Engineer: The target is a 4'-phosphopantetheinyl transferase domain-containing protein from Thalassospira.

Target sequence: MLRNLALKHLGPSQAFEVSKEPSGRPVVRLSDKALMASISHSRDLVCVALGCDEQIAVGIDVEFHEPDRNIEGMIRSLGWADVGLSAGAFYNEWCLYEARFKATGITARNEQPEMCVCALAVPAQYSGMLVWASEPSDSSNR

Starting binder: HPEIRREIHEIPVNDDGNILILDPVPEVYPDGSETLAVIVVIARAEEFLDIVARREGPEIAKILRIARDLLKLLN

Predicted structure:
């Protein structure tokens, strides 16, 4: 099942090209389409997300739970006074914030469009989030 | 606001690492057809190049090579 779907989206050719947009956003070019990608790493974990269609925006982030990170300072600088106080809750929100920014380029949390969210099955000392949206909200122009 | 959690699909690799290929949402159109929204690869950095070098079917190998080349952008 997954193999057949991958063939449908990625094509049978082995040719592809990886580059960055001027914004720093990764792109994978196949034959006649450009797919958005997102990359993250923390400590010894690496991850990659690839949108399977040109209209899919994608973002991924993983974070090791550094024991000496200044979580309280980050909460203040981000304006997240209403976020939960556990370390795990902070890292989930931080990963989500980073993933959304990578997908949209939007820094304001309240301006983010609605997106699908998936918590990644990473080891317990990490948090990880994947977000994606198909067809951004500009479809009304068509 | 509630978070939507999707089933995570794993493709077994040998004991050198885990590779997760996620089908976060098969979008089902009114005609019943499905599509794949996102492909995800997660691995230990120190094992990833060995995983890419393994002999896989052509589809998985292409995904792994794309991920390898994307990860080079981190340098």
């Amino acid at each position: 099942m997954l193999r057949n779907l991958a063939l449908k989206h990625l094509g049978p050719s082995q040719a592809f090209e990886v580059s960055k947009e001027p914004s720093g956003r990764p792109v994978v070019r196949l034959s006649d389409k450009a797919l958005m990608a997102s990359i993250s790493h923390s400590r010894d974990l690496v991850c990659v997300a690839l949108g399977c269609d040109e209209q899919i925006a994608v973002g991924i982030d993983v974070e090791f739970h550094e024991p000496d990170r200044n979580i309280e300072g980050m909460i203040r600088s981000l304006g997240w006074a209403d976020v939960g106080l556990s370390a795990g809750a902070f890292y989930n929100e931080w990963c989500l914030y980073e993933a959304r920014f990578k997908a949209t380029g939007i820094t304001a949390r309240n301006e983010q469009p609605e997106m699908c969210v998936c918590a990644l099955a990473v080891p317990a000392q990490y948090s990880g989030m994947l977000v994606w949206a198909s067809e951004p909200s500009d479809s009304s122009n068509r | 606001h509630p978070e939507i959690r999707r089933e995570i699909h794993e493709i077994p690799v040998n004991d050198d690492g885990n590779i997760l290929i996620l089908d976060p949402v098969p979008e089902v159109y009114p005609d019943g057809s499905e599509t794949l929204a996102v492909i995800v690869v997660i691995a230990r950095a120190e094992e990833f190049l060995d995983i890419v070098a393994r002999r896989e079917g052509p589809e998985i190998a292409k995904i792994l090579r794309i991920a390898r080349d994307l990860l080079k952008l981190l340098n």

Analyst: Every complex here is a computed model, and every binding outcome is a prediction rather than a measurement.

Engineer: Binder I42, in strand 3, rests against target C47 and L120. Would I42R be predicted to bind less well than the starting design, our baseline?

Analyst: No, about as well. The pose shifts, and R42 forms a backbone hydrogen bond with target D44, replacing the one from binder A45. That rearrangement may offset the lost packing. We keep the baseline.

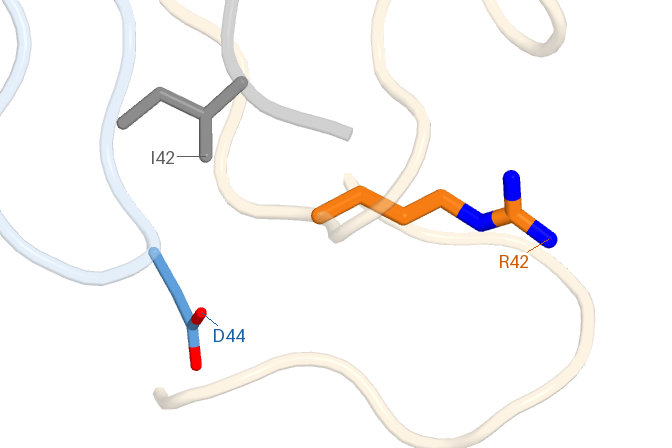
I42R near target D44, with the old binder laid onto the new pose, the old side chain gray, the new one orange and target residues blue. These views use one predicted model apiece and draw its polar contacts as dashes; the text follows the consensus of the predictions, so the two can differ.

Engineer: Binder R54, in helix 1, has no steady target contact. Is complex formation favoured or disfavoured by R54A?

Analyst: Neither, in the prediction. Alanine makes no steady contact either, so this side chain probably contributes little to the interface.

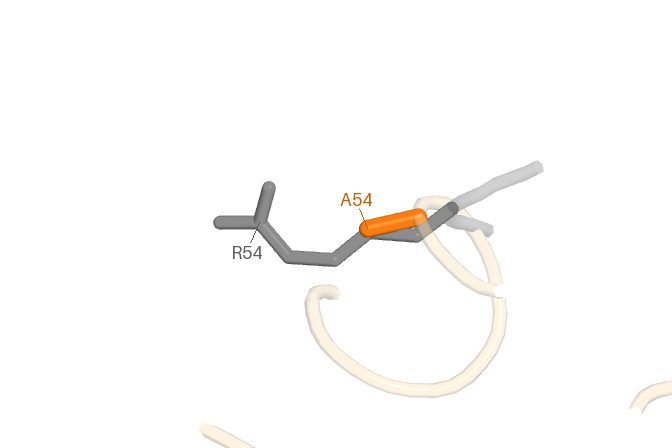
R54A, with no target residue close enough to draw.

Engineer: Consider L71S in helix 2, where the leucine lies against target V46 and V48. Does it raise, lower or preserve predicted binding?

Analyst: It preserves it. Serine only grazes target V46, but binder F48 now meets both valines, perhaps covering the hydrophobic surface that leucine vacates. The baseline stands.

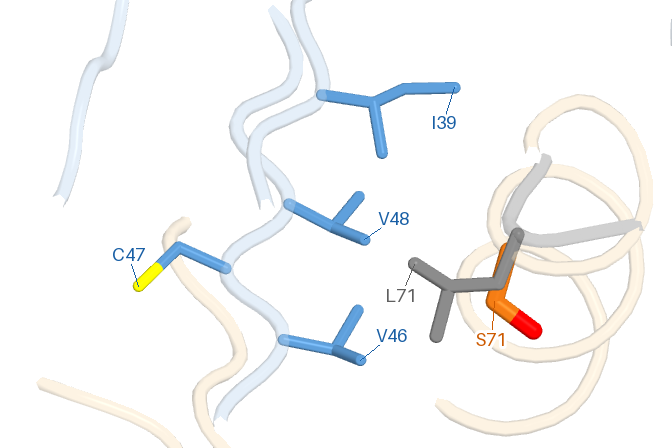
L71S with target I39, V46, C47 and V48.

Engineer: Binder E59, in helix 2, touches target R3 and L7 and forms a salt bridge with that arginine. True or false: E59D weakens predicted binding.

Analyst: True. Aspartate merely brushes target R3, N4 and L7, and the bridge is gone. It has the same charge but is a carbon shorter, so reach is the likely problem.

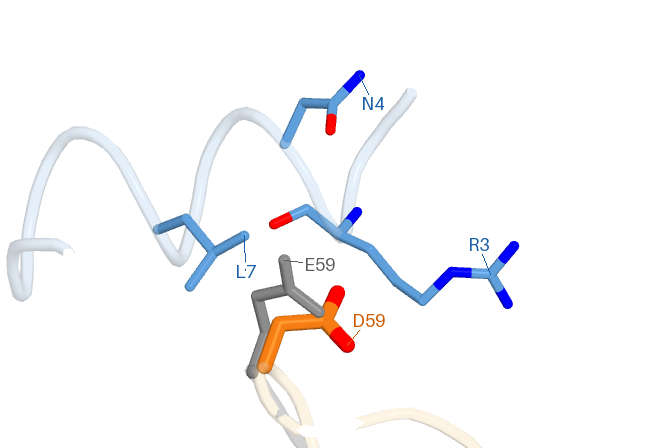
E59D with target R3, N4 and L7.

Engineer: Binder V40, in strand 3, contacts target L130. Does V40T make the binder stick better in the model?

Analyst: No, predicted binding stays roughly where it was, so we keep valine. Threonine makes only glancing contact with L130 and nearby hydrophobic target residues. Its similar branched shape may explain why it is tolerated.

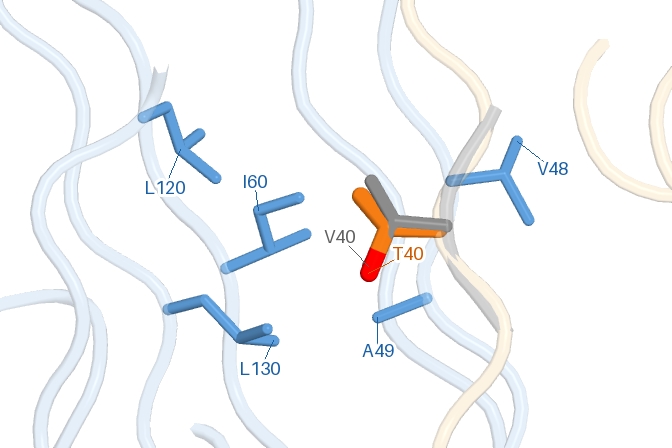
V40T with target V48, A49, I60, L120 and L130.

Engineer: Next is L22A+E34K+A43L+I63P. Binder L22 skims target C118 and L130, and E34 skims target L5 and K8. Binder A43 pairs its backbone with target V46, while I63 touches target L10. Is this mutant predicted to bind more tightly?

Analyst: No, far less tightly. L43 keeps the backbone pairing, but A22 and K34 have no steady contacts, and P63 just grazes target A6. Binder L70 and L73 also lose some packing. Proline may distort helix 2, though no single mutation can be blamed.

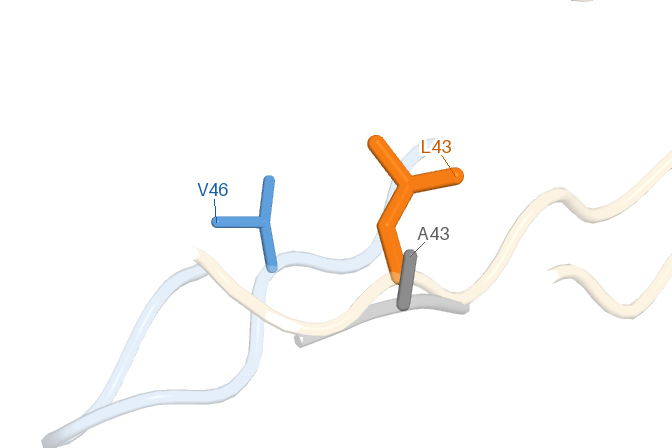
A43L beside target V46.

Engineer: Binder P58, in helix 2, lightly touches target Q14. Would P58V be expected to bind less well than the baseline?

Analyst: Yes, less well. Valine finds no steady contact, and binder L36 loses its backbone hydrogen bond to target H9. Local contacts hardly explain this; proline may help set the start of the helix.

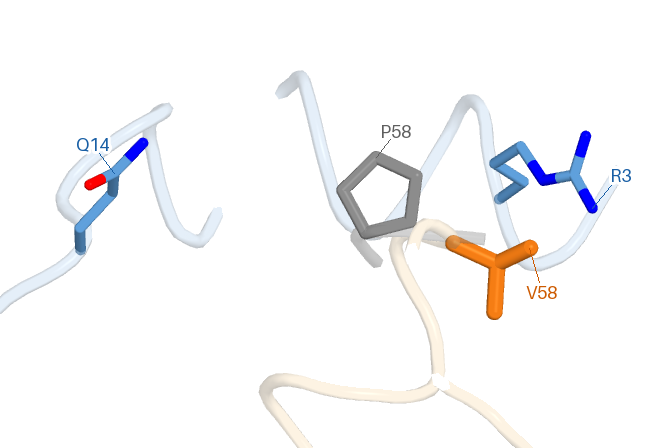
P58V with target R3 and Q14.

Engineer: Binder I8 grazes target C118 and A119, and binder A37 pairs its backbone with target C52. Binder I66 meets target F16 and V28, and L73 meets target V18, K20 and P26. Is complex formation favoured or disfavoured by I8W+A37Y+I66W+L73Y?

Analyst: Strongly disfavoured in the prediction, with no reliable placement of the binder. So many large rings could overcrowd the interface, but their effects cannot be separated.

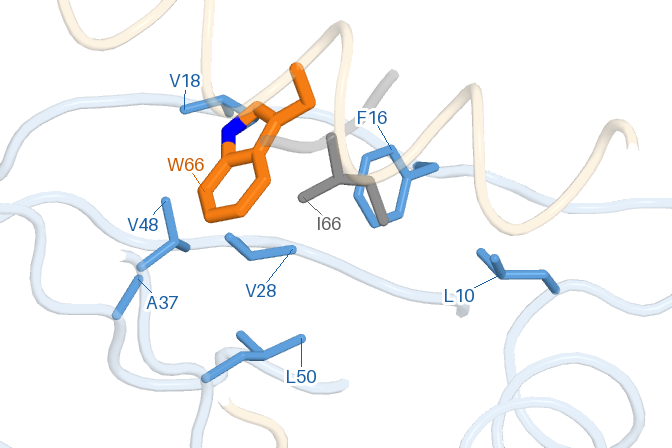
I66W with target L10, F16, V18, V28, A37, V48 and L50.

Engineer: Consider L70V in helix 2, where the leucine nestles among target V18, V28, A37 and V48. Does it raise, lower or preserve predicted binding?

Analyst: It lowers it. Valine gains target I39 but loses V28, and binder T35 and L36 lose their hydrogen bonds to target H9. Leucine probably fills this hydrophobic hollow better, and it suits a helix better too.

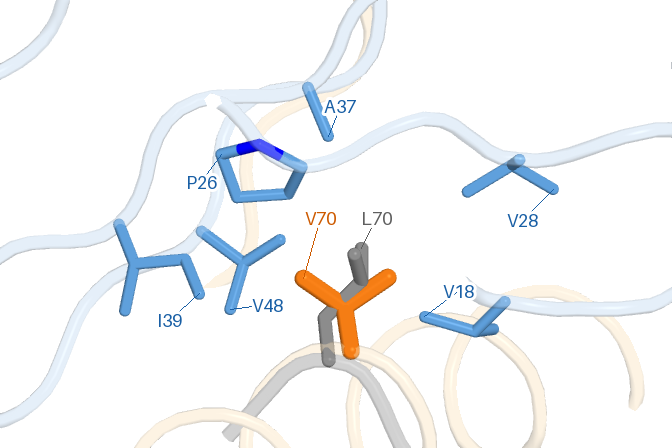
L70V with target V18, P26, V28, A37, I39 and V48.

Engineer: Binder R65, in helix 2, hydrogen-bonds to target Q14 and leans on F16. True or false: R65A makes a weaker binder in the model.

Analyst: True. Alanine still touches target F16 but cannot make the side-chain hydrogen bond, which plausibly accounts for the drop.

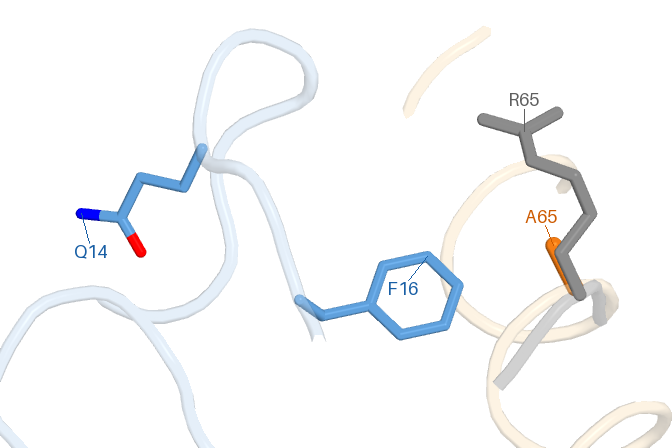
R65A with target Q14 and F16.

Engineer: Binder A45, in the loop after strand 3, shares a backbone hydrogen bond with target D44. Does A45G improve predicted binding?

Analyst: Yes, and it becomes the baseline. Glycine keeps that bond, while binder R6 gains contact with target C118 and binder E46 with target V46. Removing the methyl group may let the loop settle more comfortably.

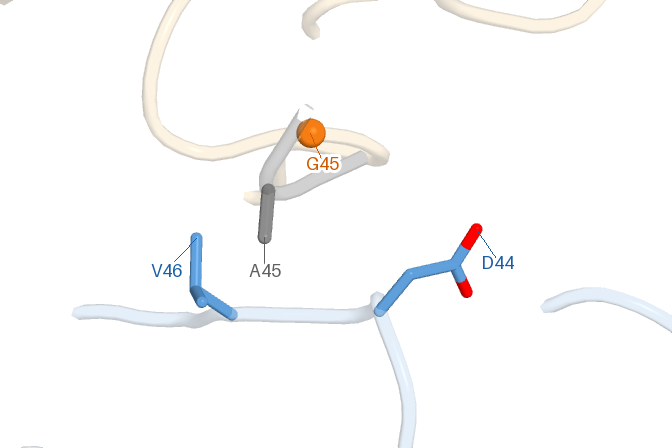
A45G with target D44 and V46.

Engineer: Binder K62, in helix 2, hydrogen-bonds to the backbone of target L10, G11 and Q14. Is K62Y predicted to bind more tightly than this baseline?

Analyst: No, far less tightly. Tyrosine has no steady contact, and the new contacts of binder R6 and E46 vanish. In this setting, the ring apparently finds nothing to replace lysine's bonds to the target loop.

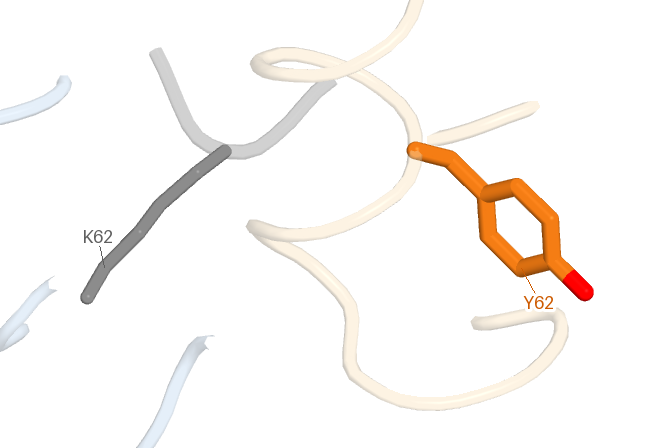
K62Y with the old binder laid onto the new pose and no target residue close enough to draw.

Engineer: Binder E3 has no steady contact, V25 touches target W132, and A67 touches target V48. Binder L36 lies against target L5, H9 and C52, with a backbone hydrogen bond to H9. Would E3R+V25S+L36K+A67K be predicted to bind less well?

Analyst: Yes, much less well, and the model cannot settle on a complex. Putting polar or charged groups against hydrophobic surfaces is a plausible cause, although no mutation is isolated.

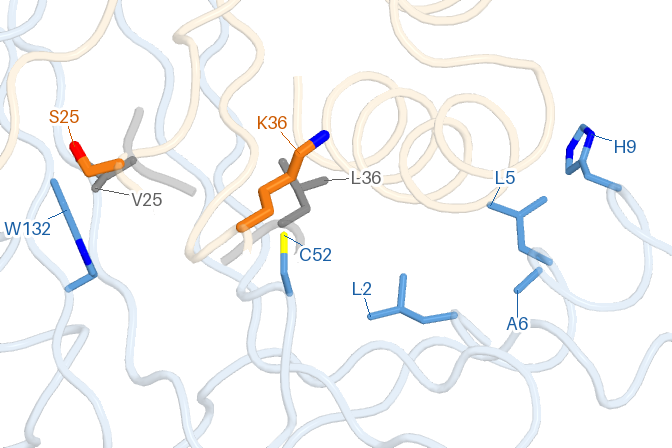
L36K and V25S with target L2, L5, A6, H9, C52 and W132.

Engineer: In helix 2, binder P58 touches target P12, K62 bonds to the target loop's backbone, A67 meets target V48, and D69 meets target F16 and V18. Is complex formation favoured or disfavoured by P58F+K62E+A67V+D69P?

Analyst: Heavily disfavoured in the prediction, again without a trustworthy pose. Glutamate cannot donate lysine's hydrogen bonds, and proline could break the helix, but any of these mutations might contribute.

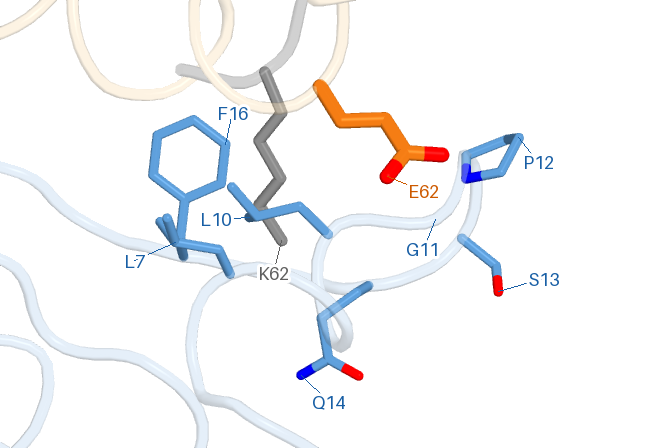
K62E with target L7, L10, G11, P12, S13, Q14 and F16.

Engineer: Consider P24F in strand 2, where the proline now only brushes target L130. Does it raise, lower or preserve predicted binding?

Analyst: It raises it, so the baseline now carries A45G+P24F. The ring reaches target L2, R3 and A6, and binder E7 and P26 also engage target L2. Phenylalanine seems to give the target's N-terminal segment a hydrophobic surface to rest on.

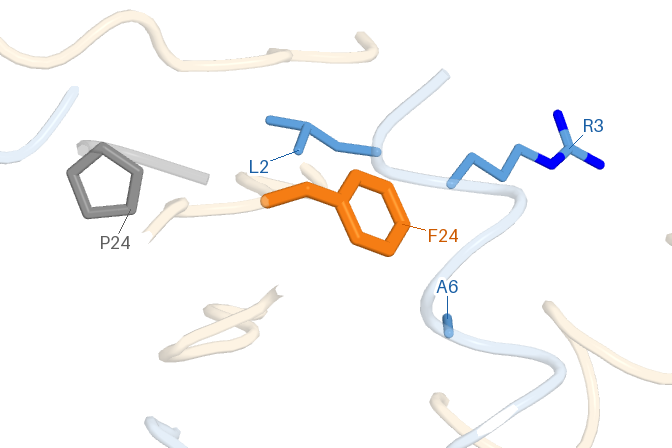
P24F with target L2, R3 and A6, the old binder laid onto the new pose.

Engineer: Binder L36 contacts target L5, A6 and C52, and binder I39 touches target C52 and pairs its backbone with L50. Binder E59 meets target L7, and D69 meets target F16 and V18. True or false: L36S+I39S+E59L+D69M weakens predicted binding.

Analyst: True, by a large margin. L59 and M69 keep their partners, and S39 keeps the backbone pairing, but both serines give up the close packing against target C52. That suggests strand 3 needs hydrophobic side chains too, though the serines are not tested alone.

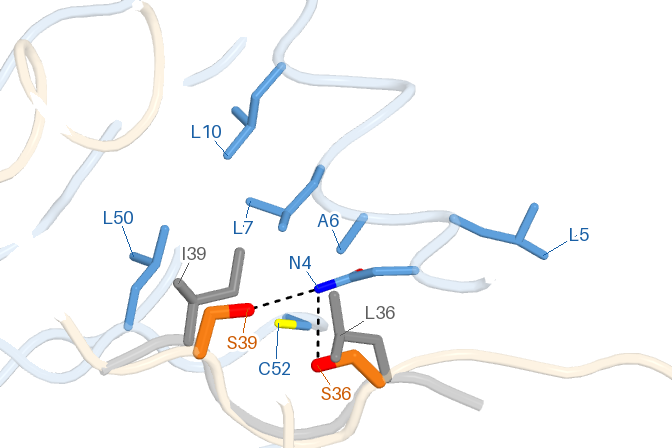
I39S and L36S with target N4, L5, A6, L7, L10, L50 and C52.

Engineer: Binder H1 has no steady contact, P26 touches target L2, G45 pairs its backbone with target D44, and E59 touches target L7. Does H1P+P26Y+G45S+E59R make the binder stick better in the model?

Analyst: Yes, predicted binding improves, and the whole set joins the baseline. R59 hydrogen-bonds to target N4. The others touch only lightly: P1 at target E114, Y26 at target R3 and L5, and S45 at target D44 and V46. Arginine's reach may help, but the credit belongs to the combination.

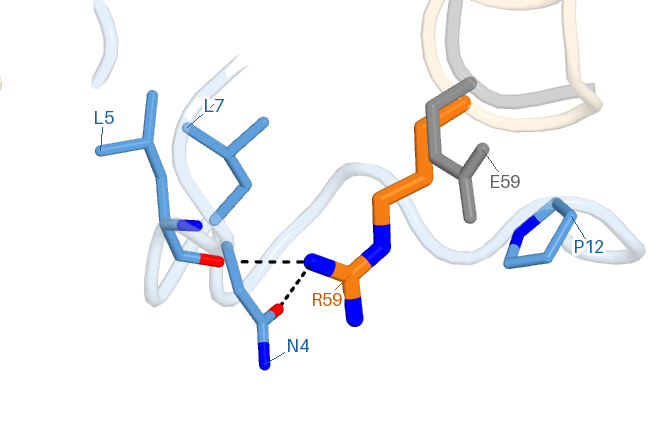
E59R with target N4, L5, L7 and P12.

Engineer: Binder K62 now bonds to the backbone of target G11 and Q14 and lies against Q14 and F16. Is K62Y predicted to bind more tightly than this baseline?

Analyst: No, about as tightly, so lysine stays. This time tyrosine spreads across target L10, G11, P12, Q14 and F16 and hydrogen-bonds to the Q14 backbone, while binder R59 loses its bond to target N4. The intervening mutations apparently let the ring find a place, so its earlier cost depends on context.

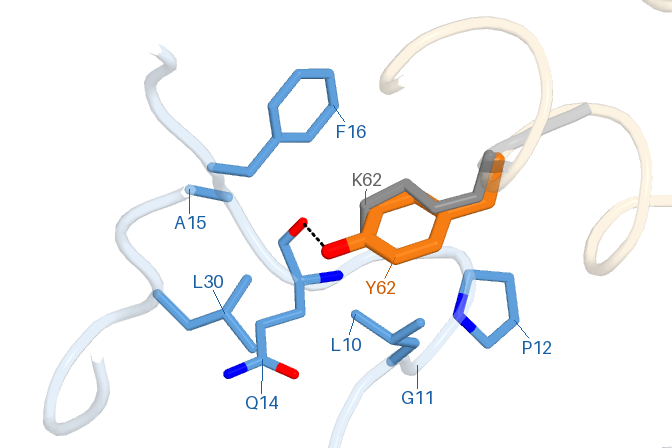
K62Y with target L10, G11, P12, Q14, A15, F16 and L30.

Engineer: Which design comes out best overall?

Analyst: The one carrying H1P+P24F+P26Y+A45S+E59R relative to the start. It is predicted to bind far better, with a confidently modelled interface.

Final binder: PPEIRREIHEIPVNDDGNILILDFVYEVYPDGSETLAVIVVIARSEEFLDIVARREGPRIAKILRIARDLLKLLN

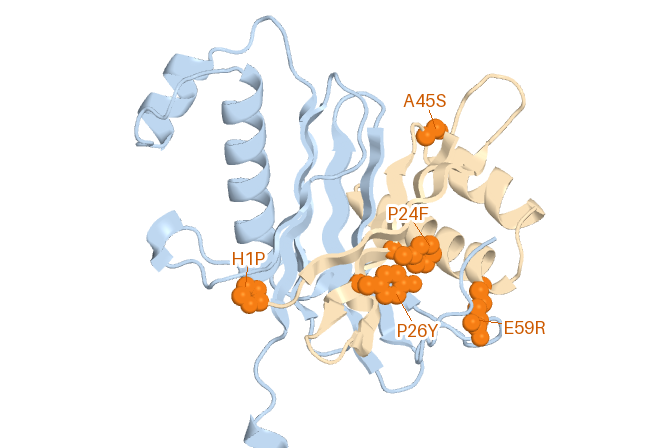
The final complex, with the target pale blue, the binder pale orange and side chains that differ from the start as orange spheres.

Engineer: What does this target want from a binder?

Analyst: The predictions favor a strand that extends the target's sheet, with binder A37, I39, V41 and A43 pairing their backbones with target C52, L50, V48 and V46. Hydrophobic binder L36, V38 and I39 pack alongside, and binder R44 forms a salt bridge with target D44.

They also favor an intact helix laying binder I66, L70, L73 and L74 over the hydrophobic face around target F16, V18, V28 and I39, with leucine preferred to valine at binder position 70. Long polar side chains suit binder positions 59, 62 and 65, near the target's N-terminal segment and the loop after it. Phenylalanine helps at 24, proline beats valine at 58, and glycine beats alanine at 45, where serine also works in combination. Binder positions 40, 42, 54 and 71 tolerate the mutations tried.

The predictions argue against shortening binder residues 59, 65 or 70. On the weaker evidence of combined mutants, they also discourage prolines inside helix 2, several bulky rings at once, and polar groups in the hydrophobic contacts.